The starting design is a 63-residue minibinder set against a DUF2141 domain-containing protein from Hyphomicrobiales. Every structure and every outcome here comes from computation, with nothing measured at the bench.

Target sequence: MYKSLLFLSVIILFSFENLYSETLIINIESKYDEGYAMLGIYDKKDNFGKAKVNEKPNADIVLMGAVVKITNKKATAIIDVPFGEYAIAGFQDLDGNGVLSGNFLGIPKEPVGFSGNAKVRFGPPKWNDAVFQFKKVSQEVLIYLDKI

Starting design: MTPKEKAERLIERYKDLPYNIVVLVEDGYSVILYRDKDDGTTFTVKVRDEDGELVAEFIYEEE

Co-folded model of the target and the binder:
């Protein structure tokens, strides 16, 4: 009796998560034809902008990550997420350490980019500059990676 | 090399990333890792080819 109920609960939870995911296409361009695009997909406004240079990624502030090889100055990631609001932040990992390198002032040394092509002027972009609505299957978002 | 073998090599390079869900894309393959929330050393892995077809699915355990 109890094992059947527990088994059913696990199946139901797994099924609901799979049912609501849709295809989002993330296109990346850079003038530097090397390394990997390291992406963070944010679904929470209050977590956007909390990533810091020279620190390990924090899984608690993003919905998910992506690592995409850059070839011919381009990269494409296809992810499955529910429709909703997202912002994407990325950097180009040129030294292969998986960490956004930066100087002592917190200024990135590697190319960075954001959804909405939000600019880095006086610190990280705000959520409202980078946020987009994901509402159509196979919707595309383009991110340019460049040095600050 | 098989899709599983390609995926395992790519996972080994990036296994230290702390994400609960991560997509690794290289050489036309998309490798999706789902970290087990209760057992942080185990991943469910799905591998898709360039056409989006599932070509491997397996459990990966960190050593």
């Amino acid at each position: 009796m109890y094992k059947s109920l527990l088994f059913l609960s696990v199946i139901i939870l797994f099924s609901f998560e799979n049912l609501y995911s849709e295809t989002l296409i993330i296109n990346i361009e850079s003038k530097y034809d090397e390394g990997y695009a390291m992406l963070g997909i944010y679904d929470k406004k209050d977590n956007f902008g909390k990533a810091k240079v020279n620190e390990k990624p924090n899984a608690d502030i993003v919905l998910m990550g992506a690592v995409v090889k850059i070839t011919n100055k381009k990269a494409t990631a296809i992810i499955d997420v529910p429709f909703g609001e997202y912002a994407i932040a990325g950097f180009q990992d040129l030294d292969g350490n998986g960490v956004l390198s930066g100087n002592f002032l917190g200024i990135p040394k590697e190319p960075v980019g954001f959804s909405g092509n939000a600019k880095v002027r006086f610190g990280p972009p705000k959520w409202n500059d980078a946020v987009f609505q994901f509402k159509k299957v196979s919707q595309e978002v383009l991110i340019y990676l460049d040095k600050i | 090399m098989t899709p599983k073998e390609k995926a395992e090599r790519l996972i080994e390079r990036y296994k230290d990333l702390p994400y609960n869900i991560v997509v690794l894309v290289e050489d036309g393959y998309s490798v999706i890792l789902y970290r087990d929330k209760d057992d942080g050393t185990t991943f469910t892995v799905k591998v898709r080819d360039e056409d989006g077809e599932l070509v491997a699915e397996f459990i990966y355990e960190e050593e």

The binder lays its first strand alongside a strand of the target. Binder I21, V23 and V25 make backbone hydrogen bonds along target G65, V67 and K69, and the side chains from I21 to V25 pack on target M64, G65, V67 and V68. At the end of the strand, binder E26 hydrogen-bonds to target Y36 and rests against K69.

The preceding helix and loop cover the neighbouring surface. From the helix, binder Y14 lies on target Y36 and V67, and binder L17 on target M38. From the loop, binder P18 and Y19 both meet target P57 and A59, with the tyrosine also reaching V62 and G65.

## Round 1: Y19F

Y19F is a predicted loss for binding relative to the starting design. The binder's tyrosine packs on target P57, A59, V62 and G65, and phenylalanine keeps these contacts except for A59. The residues differ only by the hydroxyl, so the tip of the tyrosine seems to matter, perhaps by extending its reach or positioning the ring. The tyrosine stays.

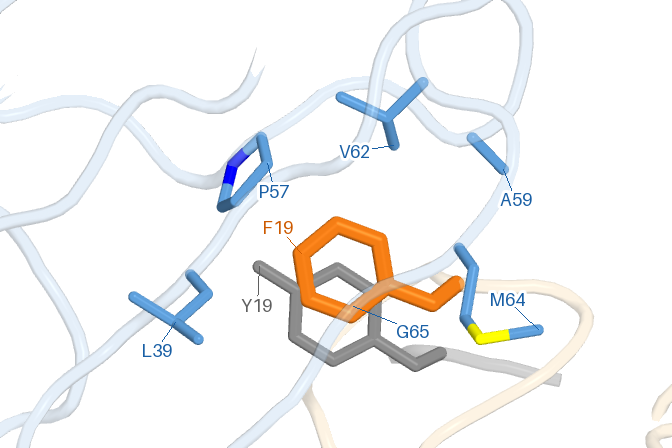
Y19F near target P57, A59, V62 and G65, with the old side chain in gray, the new one in orange and target residues in blue. In every panel, a dashed line is a polar contact in that particular model; a bond that most other predictions lack is treated as absent in the text.

## Round 2: P18L

With P18L, modelled engagement of the target falls sharply. The binder's proline sits against target P57 and A59, whereas the leucine variant has no reliable placement on the target. Leucine is just as hydrophobic, but it is longer and lacks proline's restraint on the backbone, so it may not fit this close approach between loop and target. It is set aside.

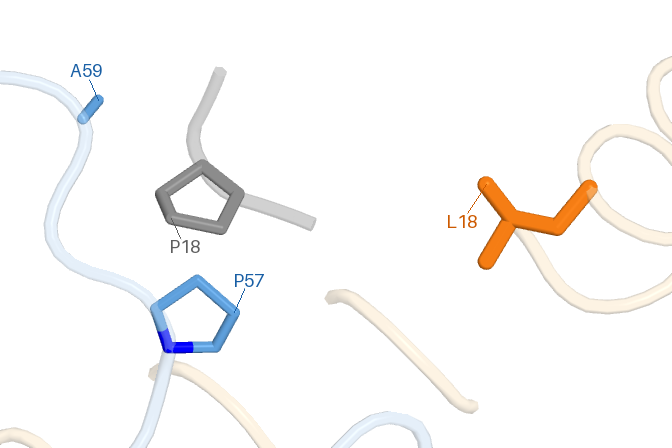
P18L laid onto the earlier design's pose, beside target P57 and A59.

## Round 3: V25L

V25L is likely a major setback. Binder V25 makes backbone hydrogen bonds with target V67 and K69 and packs on V68, and with leucine the complex can no longer be modelled with confidence. Valine branches at the beta carbon, which suits an extended strand. Leucine branches farther out and could crowd the place where the strands pair. The valine remains.

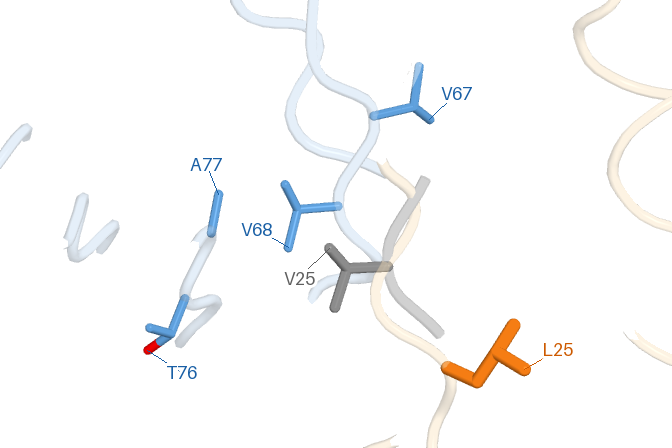
V25L laid onto the earlier design's pose, near target V67, V68, T76 and A77.

## Round 4: R13K+V25L

R13K+V25L greatly weakens predicted affinity compared with the starting design. Binder position 13 only grazes target Y36, whether it is arginine or lysine. Binder L25 finds no consistent partner, so the valine's bonds to target V67 and K69 and its packing on V68 are gone. The binder shifts, and its V22 comes off target G65. Since V25L does comparable damage alone, it is the probable cause, and R13K evidently does not rescue it. Neither is kept.

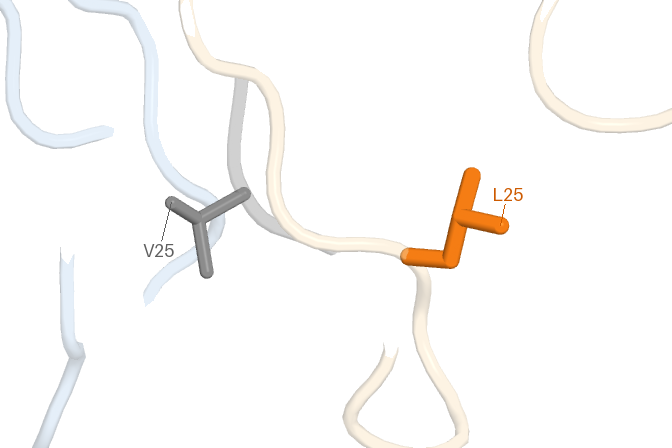
V25L with the old binder laid onto the new pose, where no target residue is near enough to draw.

## Round 5: I21A

I21A is a loss for computed binding. Alanine preserves the binder's backbone hydrogen bond to target G65 but is too short to pack on target M64 as isoleucine does. This separates the position's two jobs neatly: strand pairing survives, so the cost probably comes from leaving the methionine uncovered. The starting design is still the best design so far.

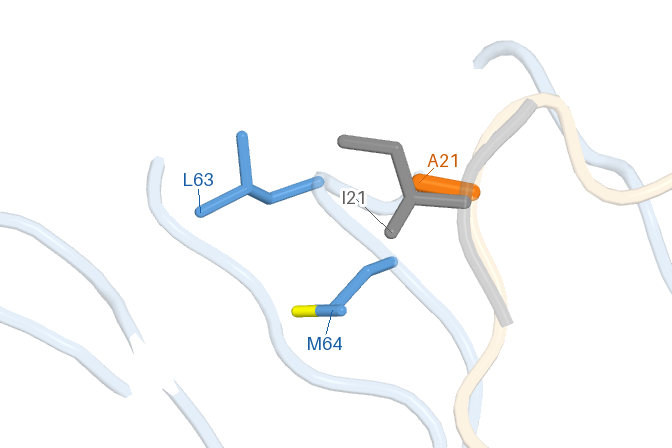
I21A beside target L63 and M64.

## Round 6: Y19E

Y19E leaves predicted engagement far below that of the starting design. The binder gives up a ring that spans target P57, A59, V62 and G65, and the variant has no dependable pose. That patch is nonpolar, and none of those side chains can compensate a carboxylate for the water it would shed. The much greater cost than with phenylalanine suggests that an uncharged aromatic ring is the main requirement. The substitution is dropped.

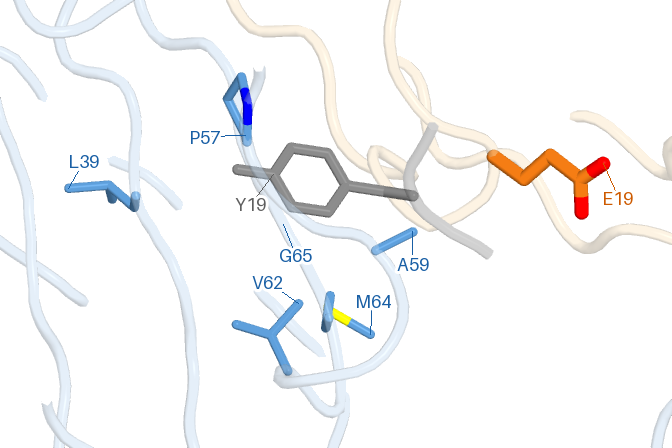
Y19E among target L39, P57, A59, V62, M64 and G65.

## Round 7: V22L

V22L is likely an improvement over the starting design. Binder L22 packs on target G65 just as the valine does, and its neighbour V23 gains a contact with target A66. Glycine has no side chain, which leaves room above the target strand, and the longer leucine may fill that room better and seat the binder's strand more snugly. This variant becomes the best design so far.

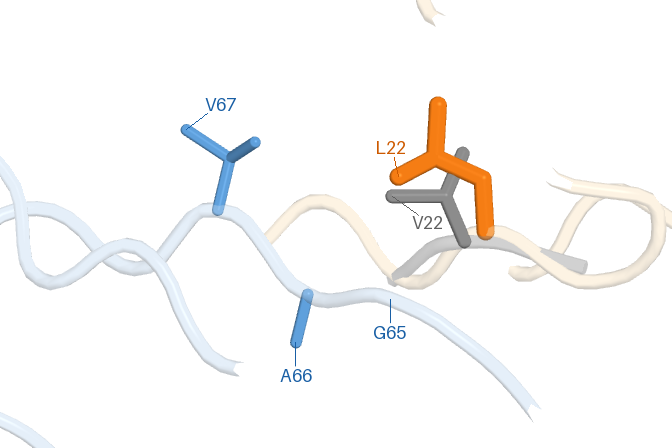
V22L next to target G65, A66 and V67.

## Round 8: D27W

D27W is predicted to weaken affinity severely. In the V22L design, binder D27, in the loop after the first strand, forms a salt bridge with target K69. Tryptophan makes no lasting contact with the target, and the binder takes up a different pose. Losing the charge pair and forcing a large ring into a short loop could both contribute. The aspartate is retained.

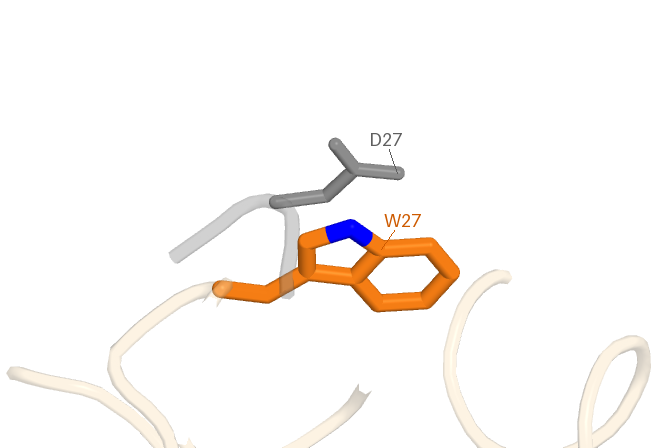
D27W with the old binder laid onto the new pose, and no target residue within drawing range.

## Round 9: S30P

S30P is a heavy loss for modelled binding, and the variant has no trustworthy pose. Binder S30, in the second strand, only brushes target I78, so its contacts do not account for this. The likelier cause lies within the binder: proline has no backbone NH to donate and fits poorly in a sheet, so it may distort the support for the strand that meets the target. The serine stays.

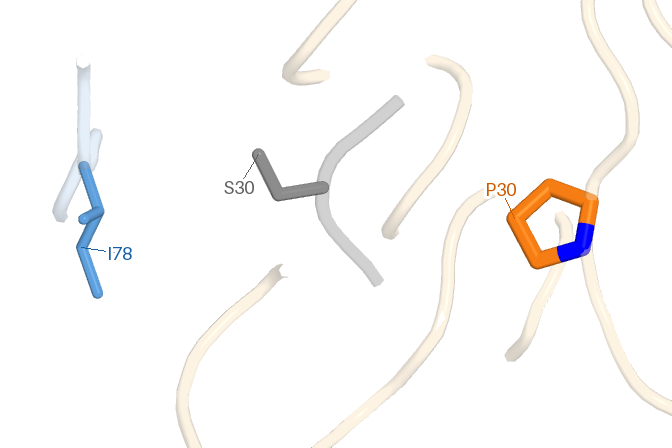
S30P laid onto the earlier design's pose, near target I78.

## Round 10: Y14H+Y19R

Under Y14H+Y19R, computed engagement is greatly reduced from that of the best design so far. Binder Y14 packs on target V67 in the V22L design, while histidine rests on target Y36 instead. Binder Y19 covers target P57, V62 and G65, while arginine merely skims A59. The binder also loses a hydrogen bond from R13 to target Y36 and the packing of P18 on target A59.

A charged residue on the nonpolar patch recalls Y19E and makes the arginine a suspect, but the two substitutions cannot be separated here. Both are discarded.

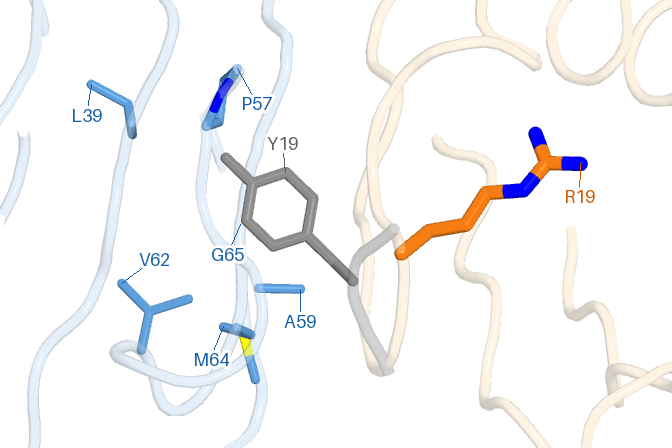
Y19R among target L39, P57, A59, V62, M64 and G65.

## Round 11: Y34K

Y34K is likely a serious setback. Binder Y34, in the second strand, packs on target E17, outside the main site. With lysine the binder sits differently, and the new side chain lies on target L63 and M64. Those contacts belong to another arrangement, so they are no addition to the existing interface. The ring may help hold the binder's own sheet together, though the contacts do not settle that. The substitution goes no further.

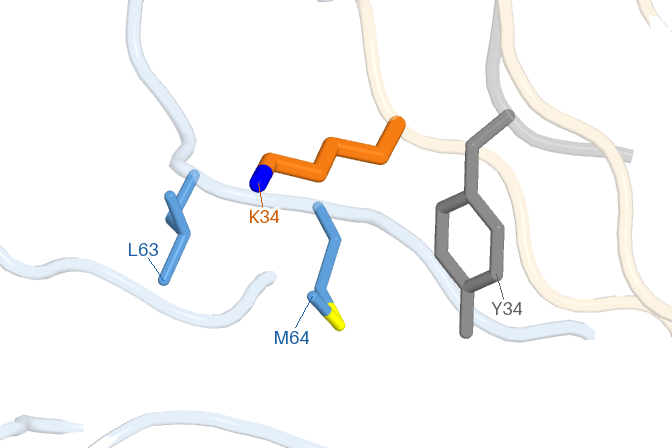
Y34K with the old binder laid onto the new pose, near target L63 and M64.

## Round 12: P18V

P18V sharply lowers expected affinity. The proline's packing on target P57 and A59 disappears as the binder moves to another pose, in which its V18 just reaches target G98 and V99. Together with P18L, this suggests that an ordinary branched hydrophobic side chain cannot stand in for proline, whether because of its shape or the loop conformation it prefers. V22L alone remains the best design so far.

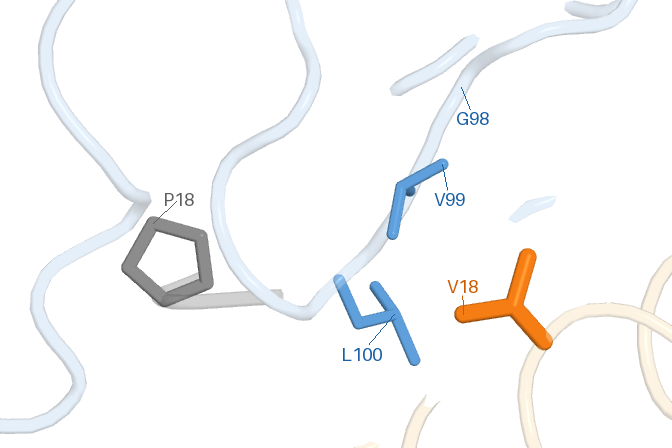
P18V with the old binder laid onto the new pose, near target G98, V99 and L100.

## Round 13: I21R

I21R is a predicted gain for binding over the V22L design. The binder's arginine keeps both the backbone bond to target G65 and the packing on target M64, and it adds a hydrogen bond to the backbone of target D80. Nearby, binder L22 picks up target A66, while binder V23 trades A66 for M64.

Arginine appears to suit this spot because its aliphatic stem covers the methionine, which alanine cannot do, while its polar end reaches a partner beyond. The best design so far now carries I21R+V22L.

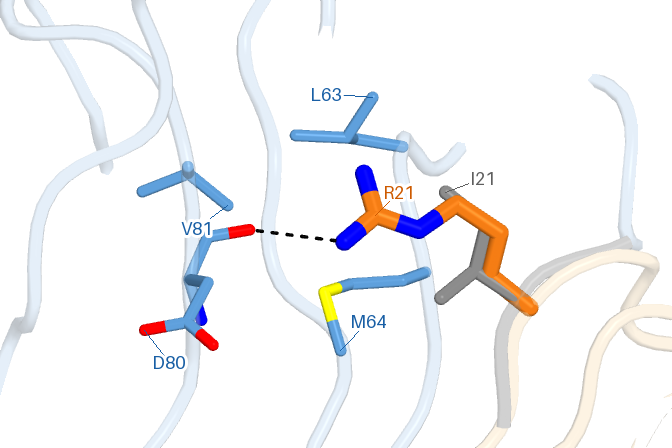
I21R with target L63, M64, D80 and V81.

## Round 14: L17E+V25I

Predicted engagement drops steeply with L17E+V25I. Binder L17 packs on target M38 and P57, and glutamate exchanges that for a salt bridge with target K56. Binder I25 reproduces the valine's contacts, bonding to the backbone of target V67 and K69 and packing on V68 and A77. Elsewhere, binder Y19 loses target A59, and binder E26 loses a salt bridge with target K69.

An exposed charge pair may be poor compensation for hydrophobic packing, which points toward L17E. Neither substitution is tested alone, however, so the isoleucine could share the blame. Neither is carried forward.

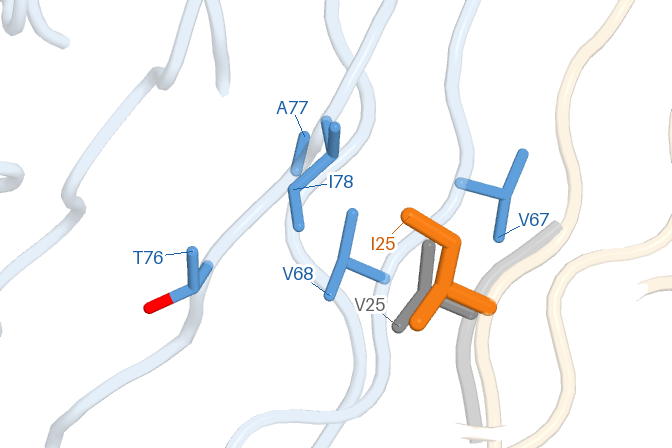
V25I near target V67, V68, T76, A77 and I78.

## Round 15: Y14N+P18G

Y14N+P18G is likely an improvement on the I21R+V22L design. Binder N14 still packs on target V67 but gives up the tyrosine's contact with Y36. Binder G18 only brushes target A59, where proline packs on both P57 and A59. Binder Y19 meanwhile leaves target P57 and gains M64.

Both new residues touch less of the target, so their own contacts do not explain the result. Smaller side chains and a more flexible loop may let Y19 settle toward the target strand, which would also fit the poor showing of leucine and valine at position 18. The credit belongs to the pair, and both join the best design so far.

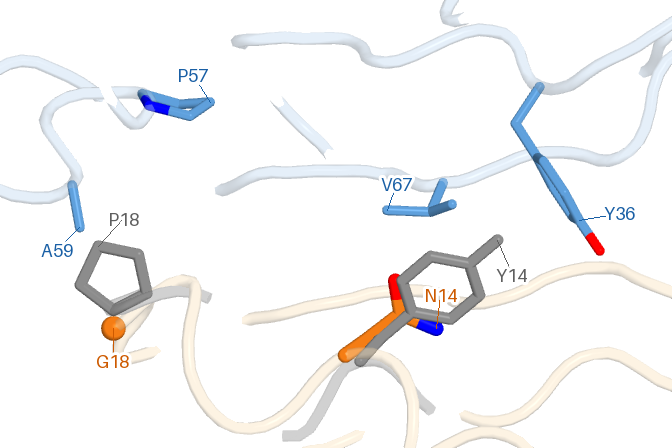
Y14N+P18G near target Y36, P57, A59 and V67.

## Round 16: L24M

L24M is expected to weaken affinity a great deal. Binder L24 packs on target V67 in the middle of the paired strands, and the methionine variant cannot be placed with any certainty. The swap looks conservative, but methionine is unbranched and more flexible, so this contact may depend on leucine's particular shape. The leucine stays.

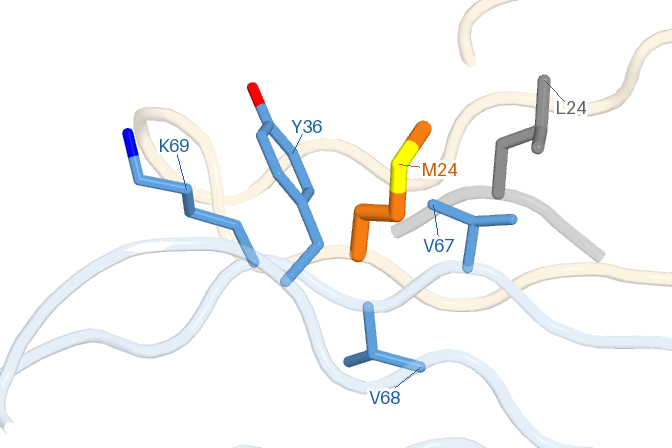
L24M laid onto the earlier design's pose, near target Y36, V67, V68 and K69.

## Round 17: N14L

N14L is a large loss for computed binding. Binder N14 lies against target V67, so a hydrophobic replacement might seem natural, yet no reliable pose emerges. Size alone is an unlikely explanation, since earlier designs accommodate tyrosine here. Asparagine's flat, polar amide may suit the altered helix end and loop better, but the contacts leave the reason open. The asparagine is kept.

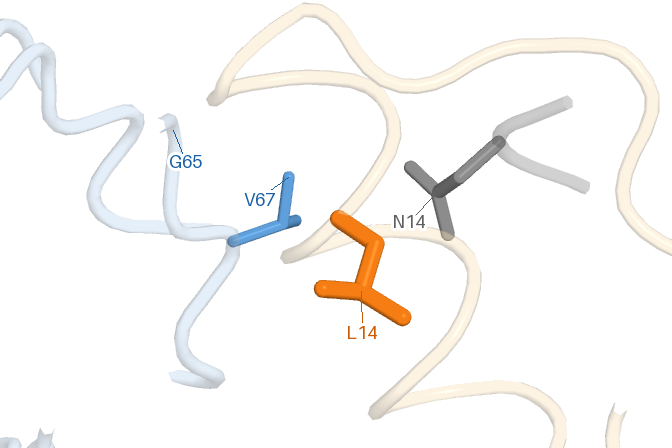
N14L laid onto the earlier design's pose, near target G65 and V67.

## Round 18: D16G

With D16G, modelled engagement is comparable to that of the best design so far. Binder D16 has a backbone hydrogen bond with target K56, whereas glycine hardly meets that residue. Binder N14 also loses its packing on target V67, and binder L17 its packing on target M38. That these losses cost nothing evident suggests some play at this end of the helix. With no advantage shown, D16G is not adopted.

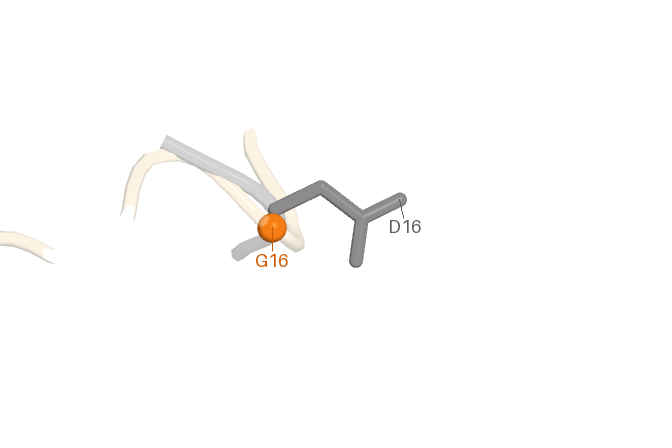
D16G, with no target residue close enough to be drawn.

## The best design and what the target favors

The best design overall is the one from round 15, carrying Y14N+P18G+I21R+V22L. It is predicted to bind far better than the starting design, and its interface is modelled with confidence.

Final design: MTPKEKAERLIERNKDLGYNRLVLVEDGYSVILYRDKDDGTTFTVKVRDEDGELVAEFIYEEE

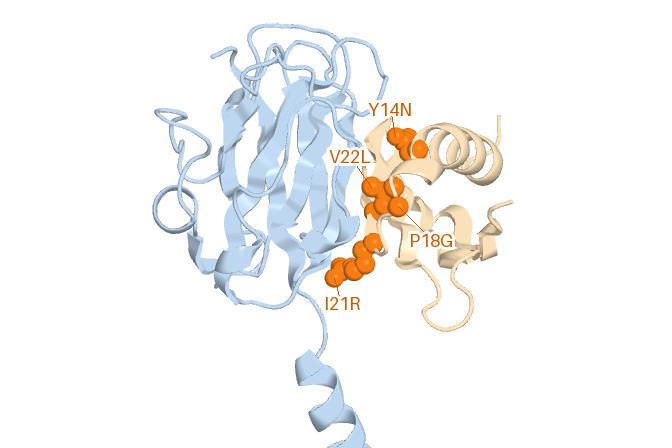
The final complex, with the target in pale blue, the binder in pale orange and the side chains that differ from the start as orange spheres.

The predictions favor a binder whose positions 21 to 25 pair backbone to backbone with target G65, V67 and K69. Along that strand, they favor a long side chain at 21 that covers target M64 and reaches the backbone of D80, as arginine does, and leucine at 22 over target G65 and A66. Binder V23 stays at the centre, with leucine at 24 on target V67 and valine at 25 on target V68. Just beyond, binder E26 meets target Y36 and K69, and aspartate is preferred to tryptophan at 27.

In the loop and helix, the predictions favor tyrosine at binder position 19, on the nonpolar surface of target A59, V62, M64 and G65, and asparagine at 14 together with glycine at 18. The best design also keeps binder L17 on target M38 and a hydrogen bond from binder R13 to target Y36, although neither position is tested alone.

They disfavor charge at binder position 19, branched hydrophobic residues at 18, alanine at 21, and proline at 30 or lysine at 34 in the second strand. Even modest changes, such as methionine at 24 or leucine at 14 or 25, fare badly, so this target appears to select for side-chain shape as much as for hydrophobicity.